# Redesigning a minibinder for a Spiroplasma Fur family regulator

The target is a Fur family transcriptional regulator from an unclassified Spiroplasma, and the sequence used may be a single domain of it. The binding site spans a helical face and the neighboring strands and loops, mixing hydrophobic side chains with polar and charged ones.

Target sequence: MNSTEMNDFYINRLKELKIKLTELRINIIKIISRTKHFTINELIDMLKQMDSKVNIMSVYNNIDLLLENHLLYANTFNGKYIIYEAIKPHLIHIKCDECSKIIDVDDKKENTQFMNSFISLGKKFNVEVNHYKIELHGICNECK

Starting binder, 64 residues: NWRRRFELYRALLRLFRRLFRRARREEDDDDDRDRDRRERDRDRFNRQFEDFAEFLERLFVALQ

Co-folded model of the target and the binder:
Amino acid sequence: MNSTEMNDFYINRLKELKIKLTELRINIIKIISRTKHFTINELIDMLKQMDSKVNIMSVYNNIDLLLENHLLYANTFNGKYIIYEAIKPHLIHIKCDECSKIIDVDDKKENTQFMNSFISLGKKFNVEVNHYKIELHGICNECK
Amino acid sequence: NWRRRFELYRALLRLFRRLFRRARREEDDDDDRDRDRRERDRDRFNRQFEDFAEFLERLFVALQ
């Protein structure tokens, strides 16, 4: 998925959630769509390049909003600072629990099939499914 | 556990931002002629928040 497709995904998700598209929020989405992982300081630095008077507290409010709506993931794998990761639509991560290697399943055909199954499952419970995130855990052949 | 600590980290940052918003509402009852003071106070709060956020992040990461 390219950065334009990711940007459209986030914009459409915010519209579905009836969340207002402020200028700051639009700029955050542009950055998230092209950067994949970032620290809060990296995000702020990139936002300051677009508008030197960025409101830092509003940036944190927007990060909270995206986390609450499952559009960002956070981790501390580096042991030094929080890393935020943009959630790709219809993405499956396969993780080795021994070496922490992560494999992204990015095949559009497989992702479409999975999404169709999840839409059908959602209908059984009166939920309109619009995205999923899946993390599979195992042990890779190199760690066996 | 990590998730509970992360939620606490976020909650403390939200609390700081909420307190700033309450203080600003009290200043908004003031005359608009003091706009330069309000701008200086806003910049000071942003710097104070930035310092607090950096401290909390270091603390949160160190506790895992």

Every structure and every effect on binding described here is computed by a predictive model, and none is measured.

The binder meets the site with two helices. Helix 1 runs from target A74 and T76, past D64 and E68, to M57. Helix 2 returns over target I56 and Y60 to the loop spanning G79 to I82. Changes are always in the binder. Each variant is built on and compared with the baseline, the best design so far, which is initially the starting binder.

## R17->I + F49->Y

R17->I + F49->Y ranks lower than the baseline. In helix 1, R17 hydrogen-bonds to target N61 and forms a salt bridge with target D64. Isoleucine can do neither, though it still touches target M57 and N61. In helix 2, Y49 keeps the phenylalanine's contacts with target I56, M57 and Y60. The lost polar bonds are a plausible cause, but the added hydroxyl may also matter.

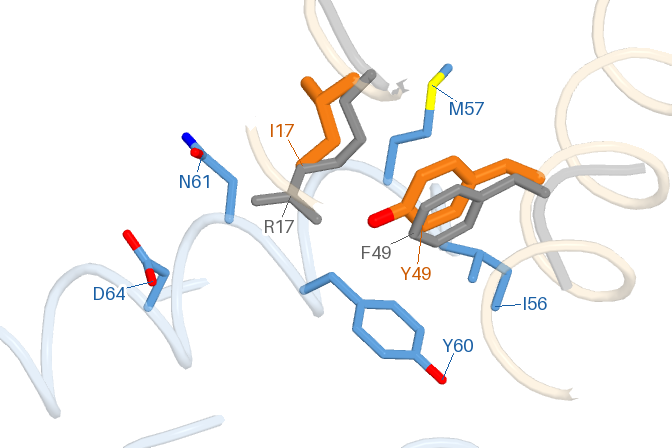
R17->I + F49->Y near target I56, M57, Y60, N61 and D64, with old side chains in gray, new ones in orange and target residues in blue. In every panel, a dashed line is a polar contact in that particular model; only those that persist from model to model count as bonds in the text.

## F6->H + F45->L + Q64->N

This variant, F6->H + F45->L + Q64->N, is computed to be unfavorable. F6 in helix 1 lies against target L67, A74 and I82, while the smaller, more polar histidine reaches only I82. Shortening the terminal Q64 removes its hydrogen bond to target T76, and position 45 only grazes target M57 either way. Binder F60 also loses contact with target T76 and I82, suggesting that this end of the interface loosens.

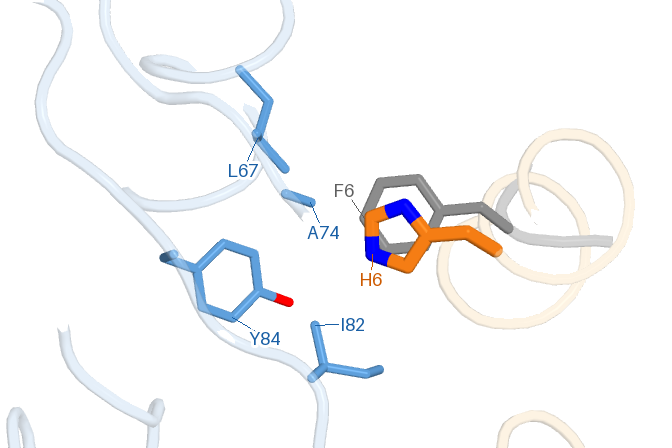
F6->H with target L67, A74, I82 and Y84.

## Y9->I + A53->F

Y9->I + A53->F is predicted to be severely damaging. The model cannot place the variant reliably, so only the old contacts offer clues. Y9 in helix 1 rests on target I82, and A53 in helix 2 sits against target Y60. A phenyl ring may not fit where a methyl group did, and isoleucine may not replace the tyrosine's reach.

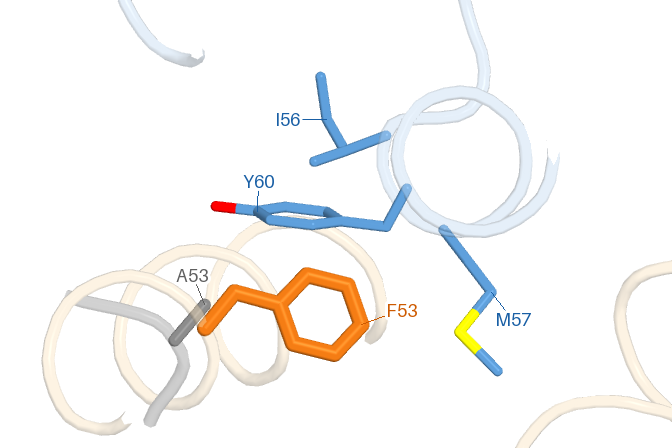
A53->F beside target I56, M57 and Y60.

## W2->M + F6->I

With W2->M + F6->I, the design ranks far lower and has no dependable bound arrangement. In the baseline, W2 covers target A74 and N75 and hydrogen-bonds to T76, while F6 occupies the adjacent hydrophobic patch. Both replacements are nonpolar, which suggests that the start of helix 1 needs more than hydrophobicity, perhaps a broad ring or the indole's hydrogen bond.

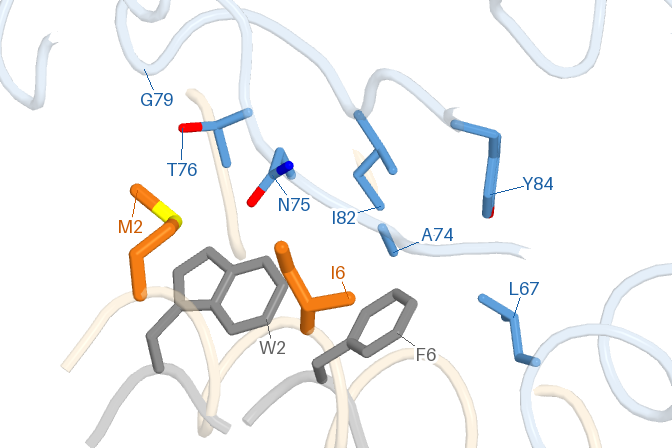
W2->M + F6->I with target L67, A74, N75, T76 and I82.

## R10->Q + F49->I

R10->Q + F49->I is computed to be unfavorable. R10 in helix 1 forms salt bridges with target D64 and E68 and leans on L67. The neutral, shorter glutamine manages only a hydrogen bond to D64. I49 still touches target I56 and Y60 but no longer M57. Poorer charge pairing and thinner packing could each contribute.

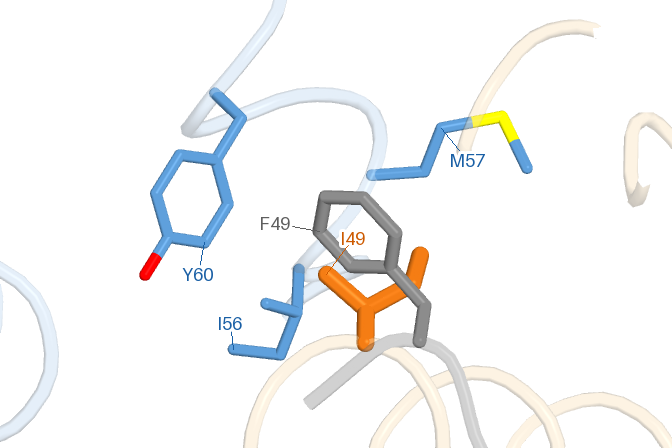
F49->I with target I56, M57 and Y60.

## F45->L + F49->N

The prediction for F45->L + F49->N is strongly unfavorable, and the binder's placement becomes uncertain. F45 is marginal to the interface, whereas F49 nestles among target I56, M57 and Y60. A small polar amide is a poor match for that hydrophobic surface, making F49->N the likelier cause, although it is not tested alone.

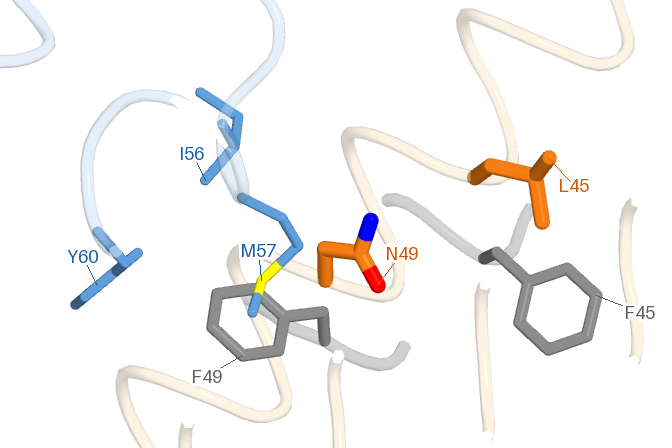
F45->L + F49->N near target I56, M57 and Y60.

## F20->L + N46->D

F20->L + N46->D ranks higher and becomes the baseline. L20 in helix 1 keeps the contact that phenylalanine made with target M57. D46 in helix 2 lies loosely by target N55, I56 and M57, much as asparagine did. A carboxylate could suit the exposed backbone NH groups where that target helix begins, but no steady bond appears here. Binder R17 even loses its salt bridge to target D64, so the contacts do not explain the gain.

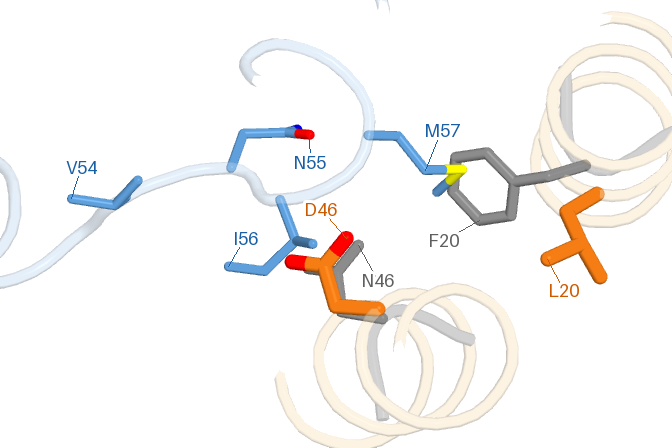
F20->L + N46->D with target V54, N55, I56 and M57.

## F60->N + V61->W

F60->N + V61->W, at the end of helix 2, is predicted to be highly damaging. F60 lies against target T76 and I82, and asparagine holds no lasting contact there. The bulky W61 touches target K80, Y81 and I82, where valine touched G79, K80 and Y81. Binder E57 also loses its hydrogen bond to the target I82 backbone. Together these shifts suggest a poorer fit against the loop.

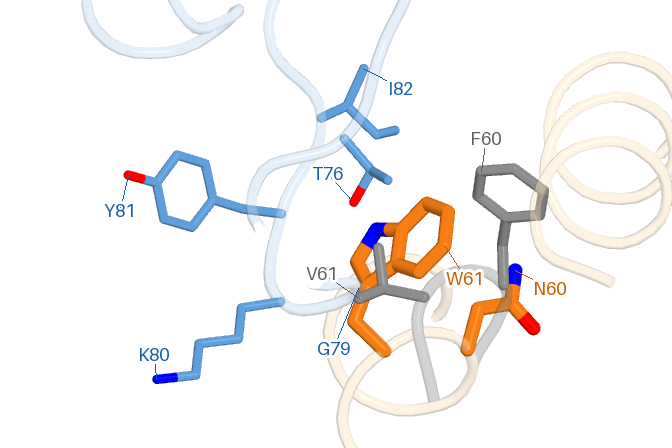
F60->N + V61->W with target T76, G79, K80, Y81 and I82.

## D41->A + E54->L

D41->A + E54->L is computed to be favorable, and both changes carry forward. Both sit in helix 2, where position 41 makes no steady target contact before or after. E54 skims target N41, and leucine skims Y60 as well. The clearer difference is at binder D46, which now hydrogen-bonds to target N55 and the backbone of I56. Removing these acidic side chains may help the helix settle, an indirect effect that cannot be assigned to either change.

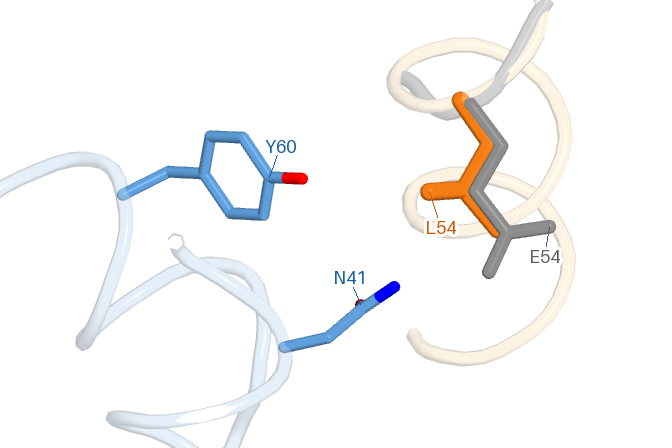
E54->L near target N41 and Y60.

## Y9->F + V61->D

Y9->F + V61->D ranks far below the baseline, with no trustworthy model of the complex. Y9->F keeps the ring that meets target I82 and removes only the hydroxyl. V61->D puts a charge where valine fits against target G79, K80 and Y81. The cost of burying a carboxylate is a plausible explanation, even beside a lysine, but a role for the hydroxyl is not excluded.

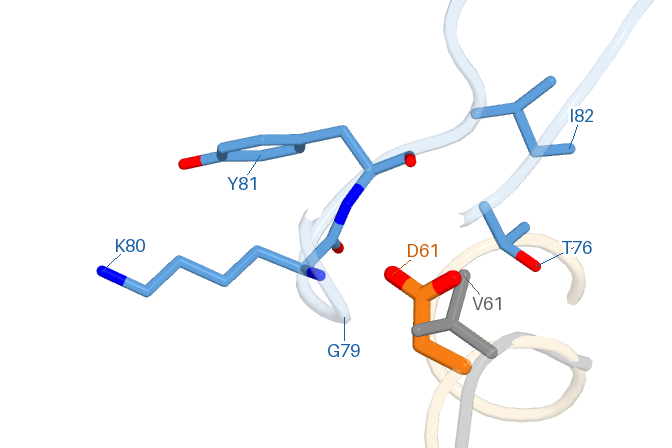
V61->D, laid onto the earlier design's pose, with target T76, G79, K80, Y81 and I82.

## R21->Q + E57->P

R21->Q + E57->P is computed to be strongly unfavorable. Position 21 in helix 1 touches the target only lightly with either residue. E57 in helix 2 rests against target I82 and hydrogen-bonds to its backbone, whereas proline loses both interactions and meets target F77. Proline also tends to distort helices, which may be why binder F60 leaves target T76 and I82.

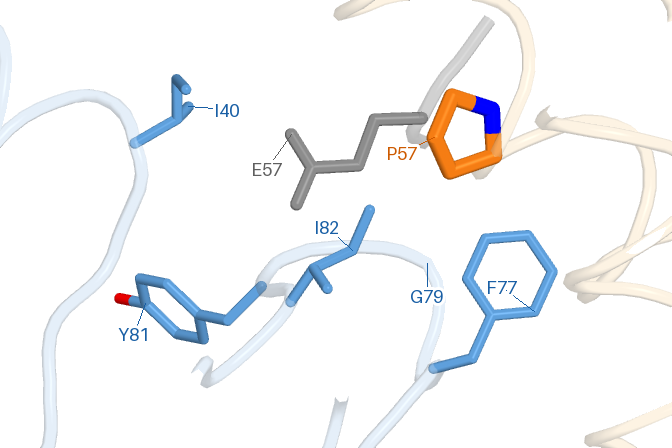
E57->P with target F77, G79, Y81 and I82.

## F49->L + E57->D + F60->L

Together, F49->L + E57->D + F60->L are predicted to be very damaging. L49 still contacts target M57 and Y60, and adds I56. D57 keeps the charge but loses the hydrogen bond to the target I82 backbone, probably because it is shorter. L60 retains target I82 but not T76, and binder W2 loses its hydrogen bond to T76 too. Individually conservative changes may add up to a poor fit.

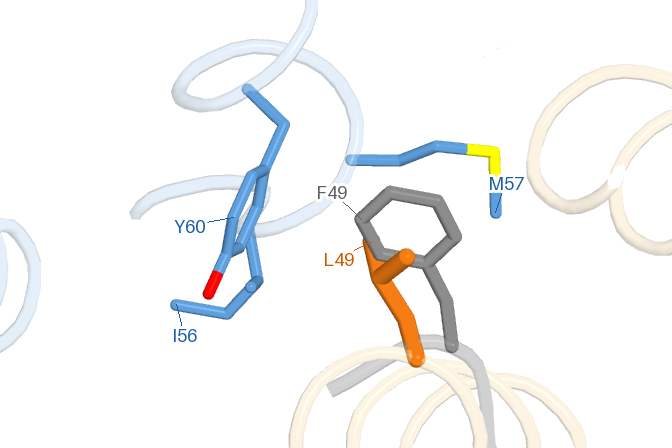
F49->L with target I56, M57 and Y60.

## Y9->I + R17->I

Y9->I + R17->I ranks much lower, and the model finds no convincing way to dock it. The changes remove the ring over target I82 and the side chain that hydrogen-bonds to target N61. Each has already appeared in a lower-ranking variant with a different partner. This is consistent with both original residues mattering, without isolating either.

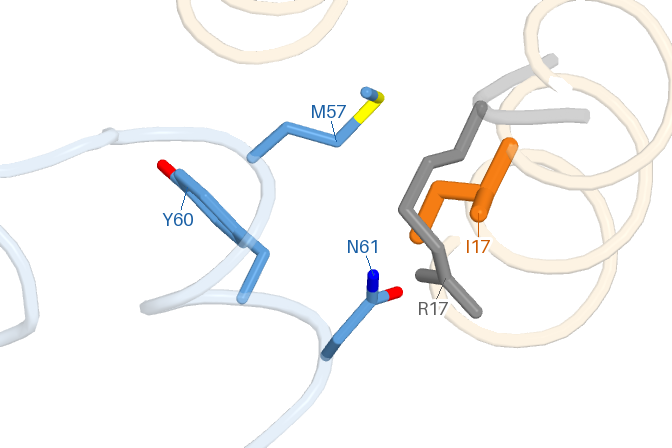
R17->I with target M57, Y60 and N61.

## L20->I + F45->Y

L20->I + F45->Y is predicted to be tolerated, ranking about level with the baseline, which stays in place. I20 sits somewhat more firmly against target M57 than leucine does, while Y45 gives up the phenylalanine's faint contact with it. Binder D46 loses its hydrogen bond to target N55. These edge positions seem to accept similar side chains, though small gains and losses could be cancelling.

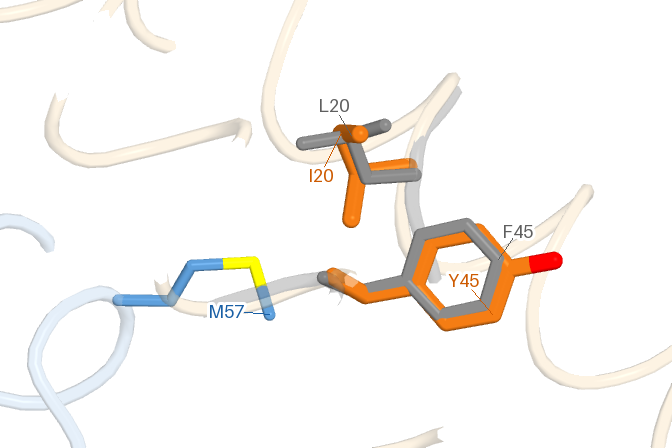
L20->I + F45->Y near target M57.

## R10->Q + F49->M

The computed effect of R10->Q + F49->M is strongly unfavorable. Glutamine again keeps only a hydrogen bond to target D64, giving up the salt bridges to D64 and E68 and the contact with L67. M49 preserves contact with target M57 and Y60, so the visible loss is greater at position 10. Both R10->Q variants also replace F49, however, leaving the effects entangled.

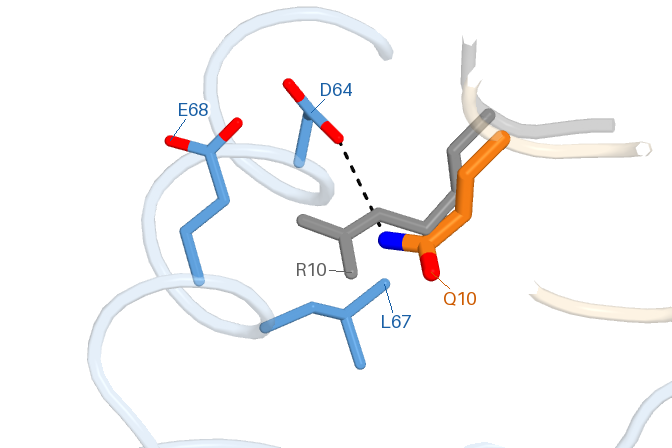
R10->Q with target D64, L67 and E68.

## R17->V + R21->G + D46->H

R17->V + R21->G + D46->H ranks far lower. Valine keeps target M57 but loses N61, and glycine removes a light contact while probably weakening helix 1. D46 now hydrogen-bonds to target N55 and the backbone of I56 and M57, whereas histidine only hovers nearby. A compact carboxylate likely caps the start of this target helix in a way histidine cannot, though all three changes may contribute.

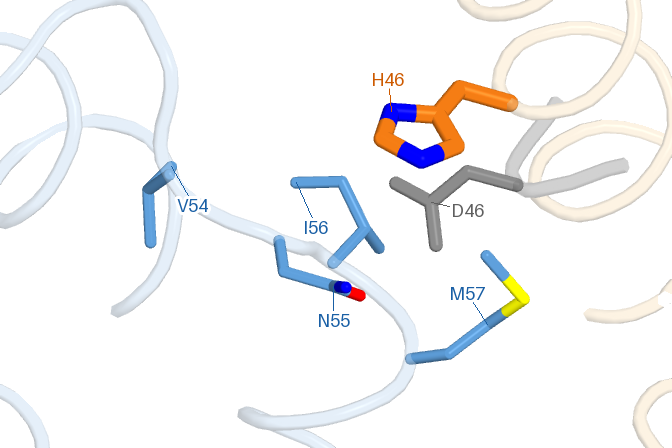
D46->H with target V54, N55, I56 and M57.

## R5->Q + L15->A + E50->G

R5->Q + L15->A + E50->G is predicted to be advantageous and becomes the baseline. Positions 5 and 15 in helix 1 have no steady target contact in either form. E50 in helix 2 presses against target I56, which glycine only brushes. Binder F49 regains contact with target I56, and F6 with target I82. Removing the glutamate may make room for closer hydrophobic packing, but the other changes could also act through the binder's fold.

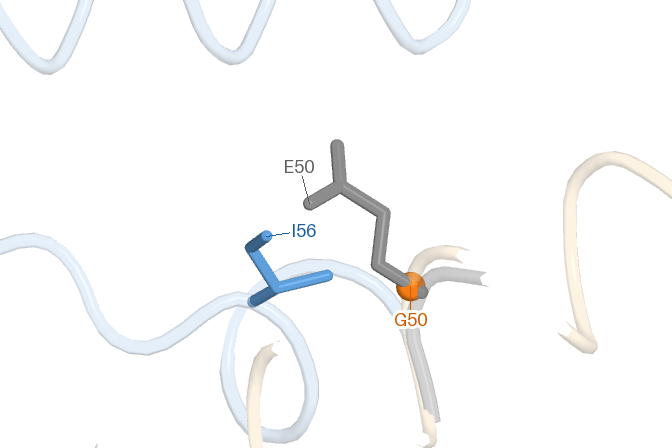
E50->G beside target I56.

## R14->L + L20->P + E57->S

R14->L + L20->P + E57->S is computed to be severely unfavorable, leaving the binding mode unresolved. Leucine cannot reproduce the salt bridge from R14 to target D64. Proline enters helix 1 where L20 meets target M57, and serine is probably too short to reach the target I82 backbone as E57 does. Any of these could account for the drop.

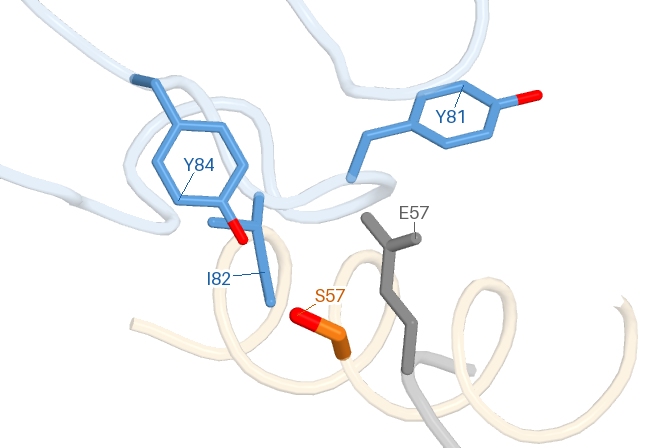
E57->S, laid onto the earlier design's pose, with target Y81, I82 and Y84.

## The final design

The best design carries R5->Q + L15->A + F20->L + D41->A + N46->D + E50->G + E54->L. It ranks far higher than the starting binder, and its interface is predicted with confidence.

Final binder: NWRRQFELYRALLRAFRRLLRRARREEDDDDDRDRDRRERARDRFDRQFGDFALFLERLFVALQ

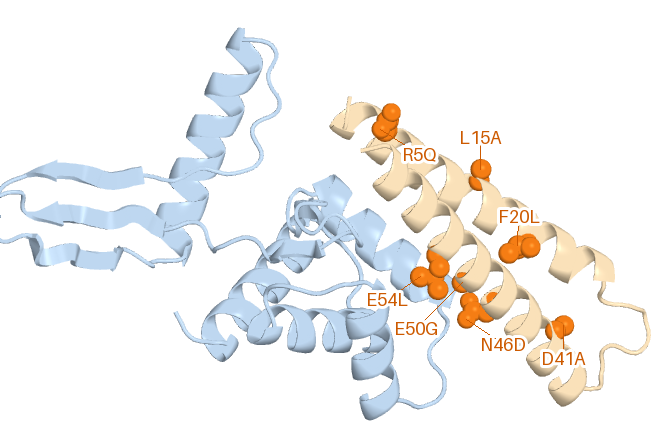
The whole final complex, with the target in pale blue, the binder in pale orange and side chains that differ from the start as orange spheres.

## What this target wants from a binder

Every variant combines changes, so these preferences are inferences. The predictions favor aromatic binder residues on the hydrophobic patches: W2 at target A74 to T76, F6 at L67, A74 and I82, Y9 and F60 around I82, and F49 at I56, M57 and Y60. Binder L13 and the small A53 flank target Y60, and the compact, nonpolar V61 suits the loop from G79 to Y81.

The favored polar residues match both chemistry and reach. Binder R10 and R14 pair with the acidic patch at target D64 and E68, R17 hydrogen-bonds to target N61, and E39 pairs with target K53. Binder D46 engages target N55 and the backbone of I56 and M57, while E57 reaches the target I82 backbone.

The predicted gains come from the margins, including a smaller residue at binder position 20 and the removal of acids at 41, 50 and 54. The predictions argue against replacing the central aromatics or the arginines at 10, 14 and 17, shortening E57, adding bulk at 53, adding bulk or charge at 61, and putting proline in either helix.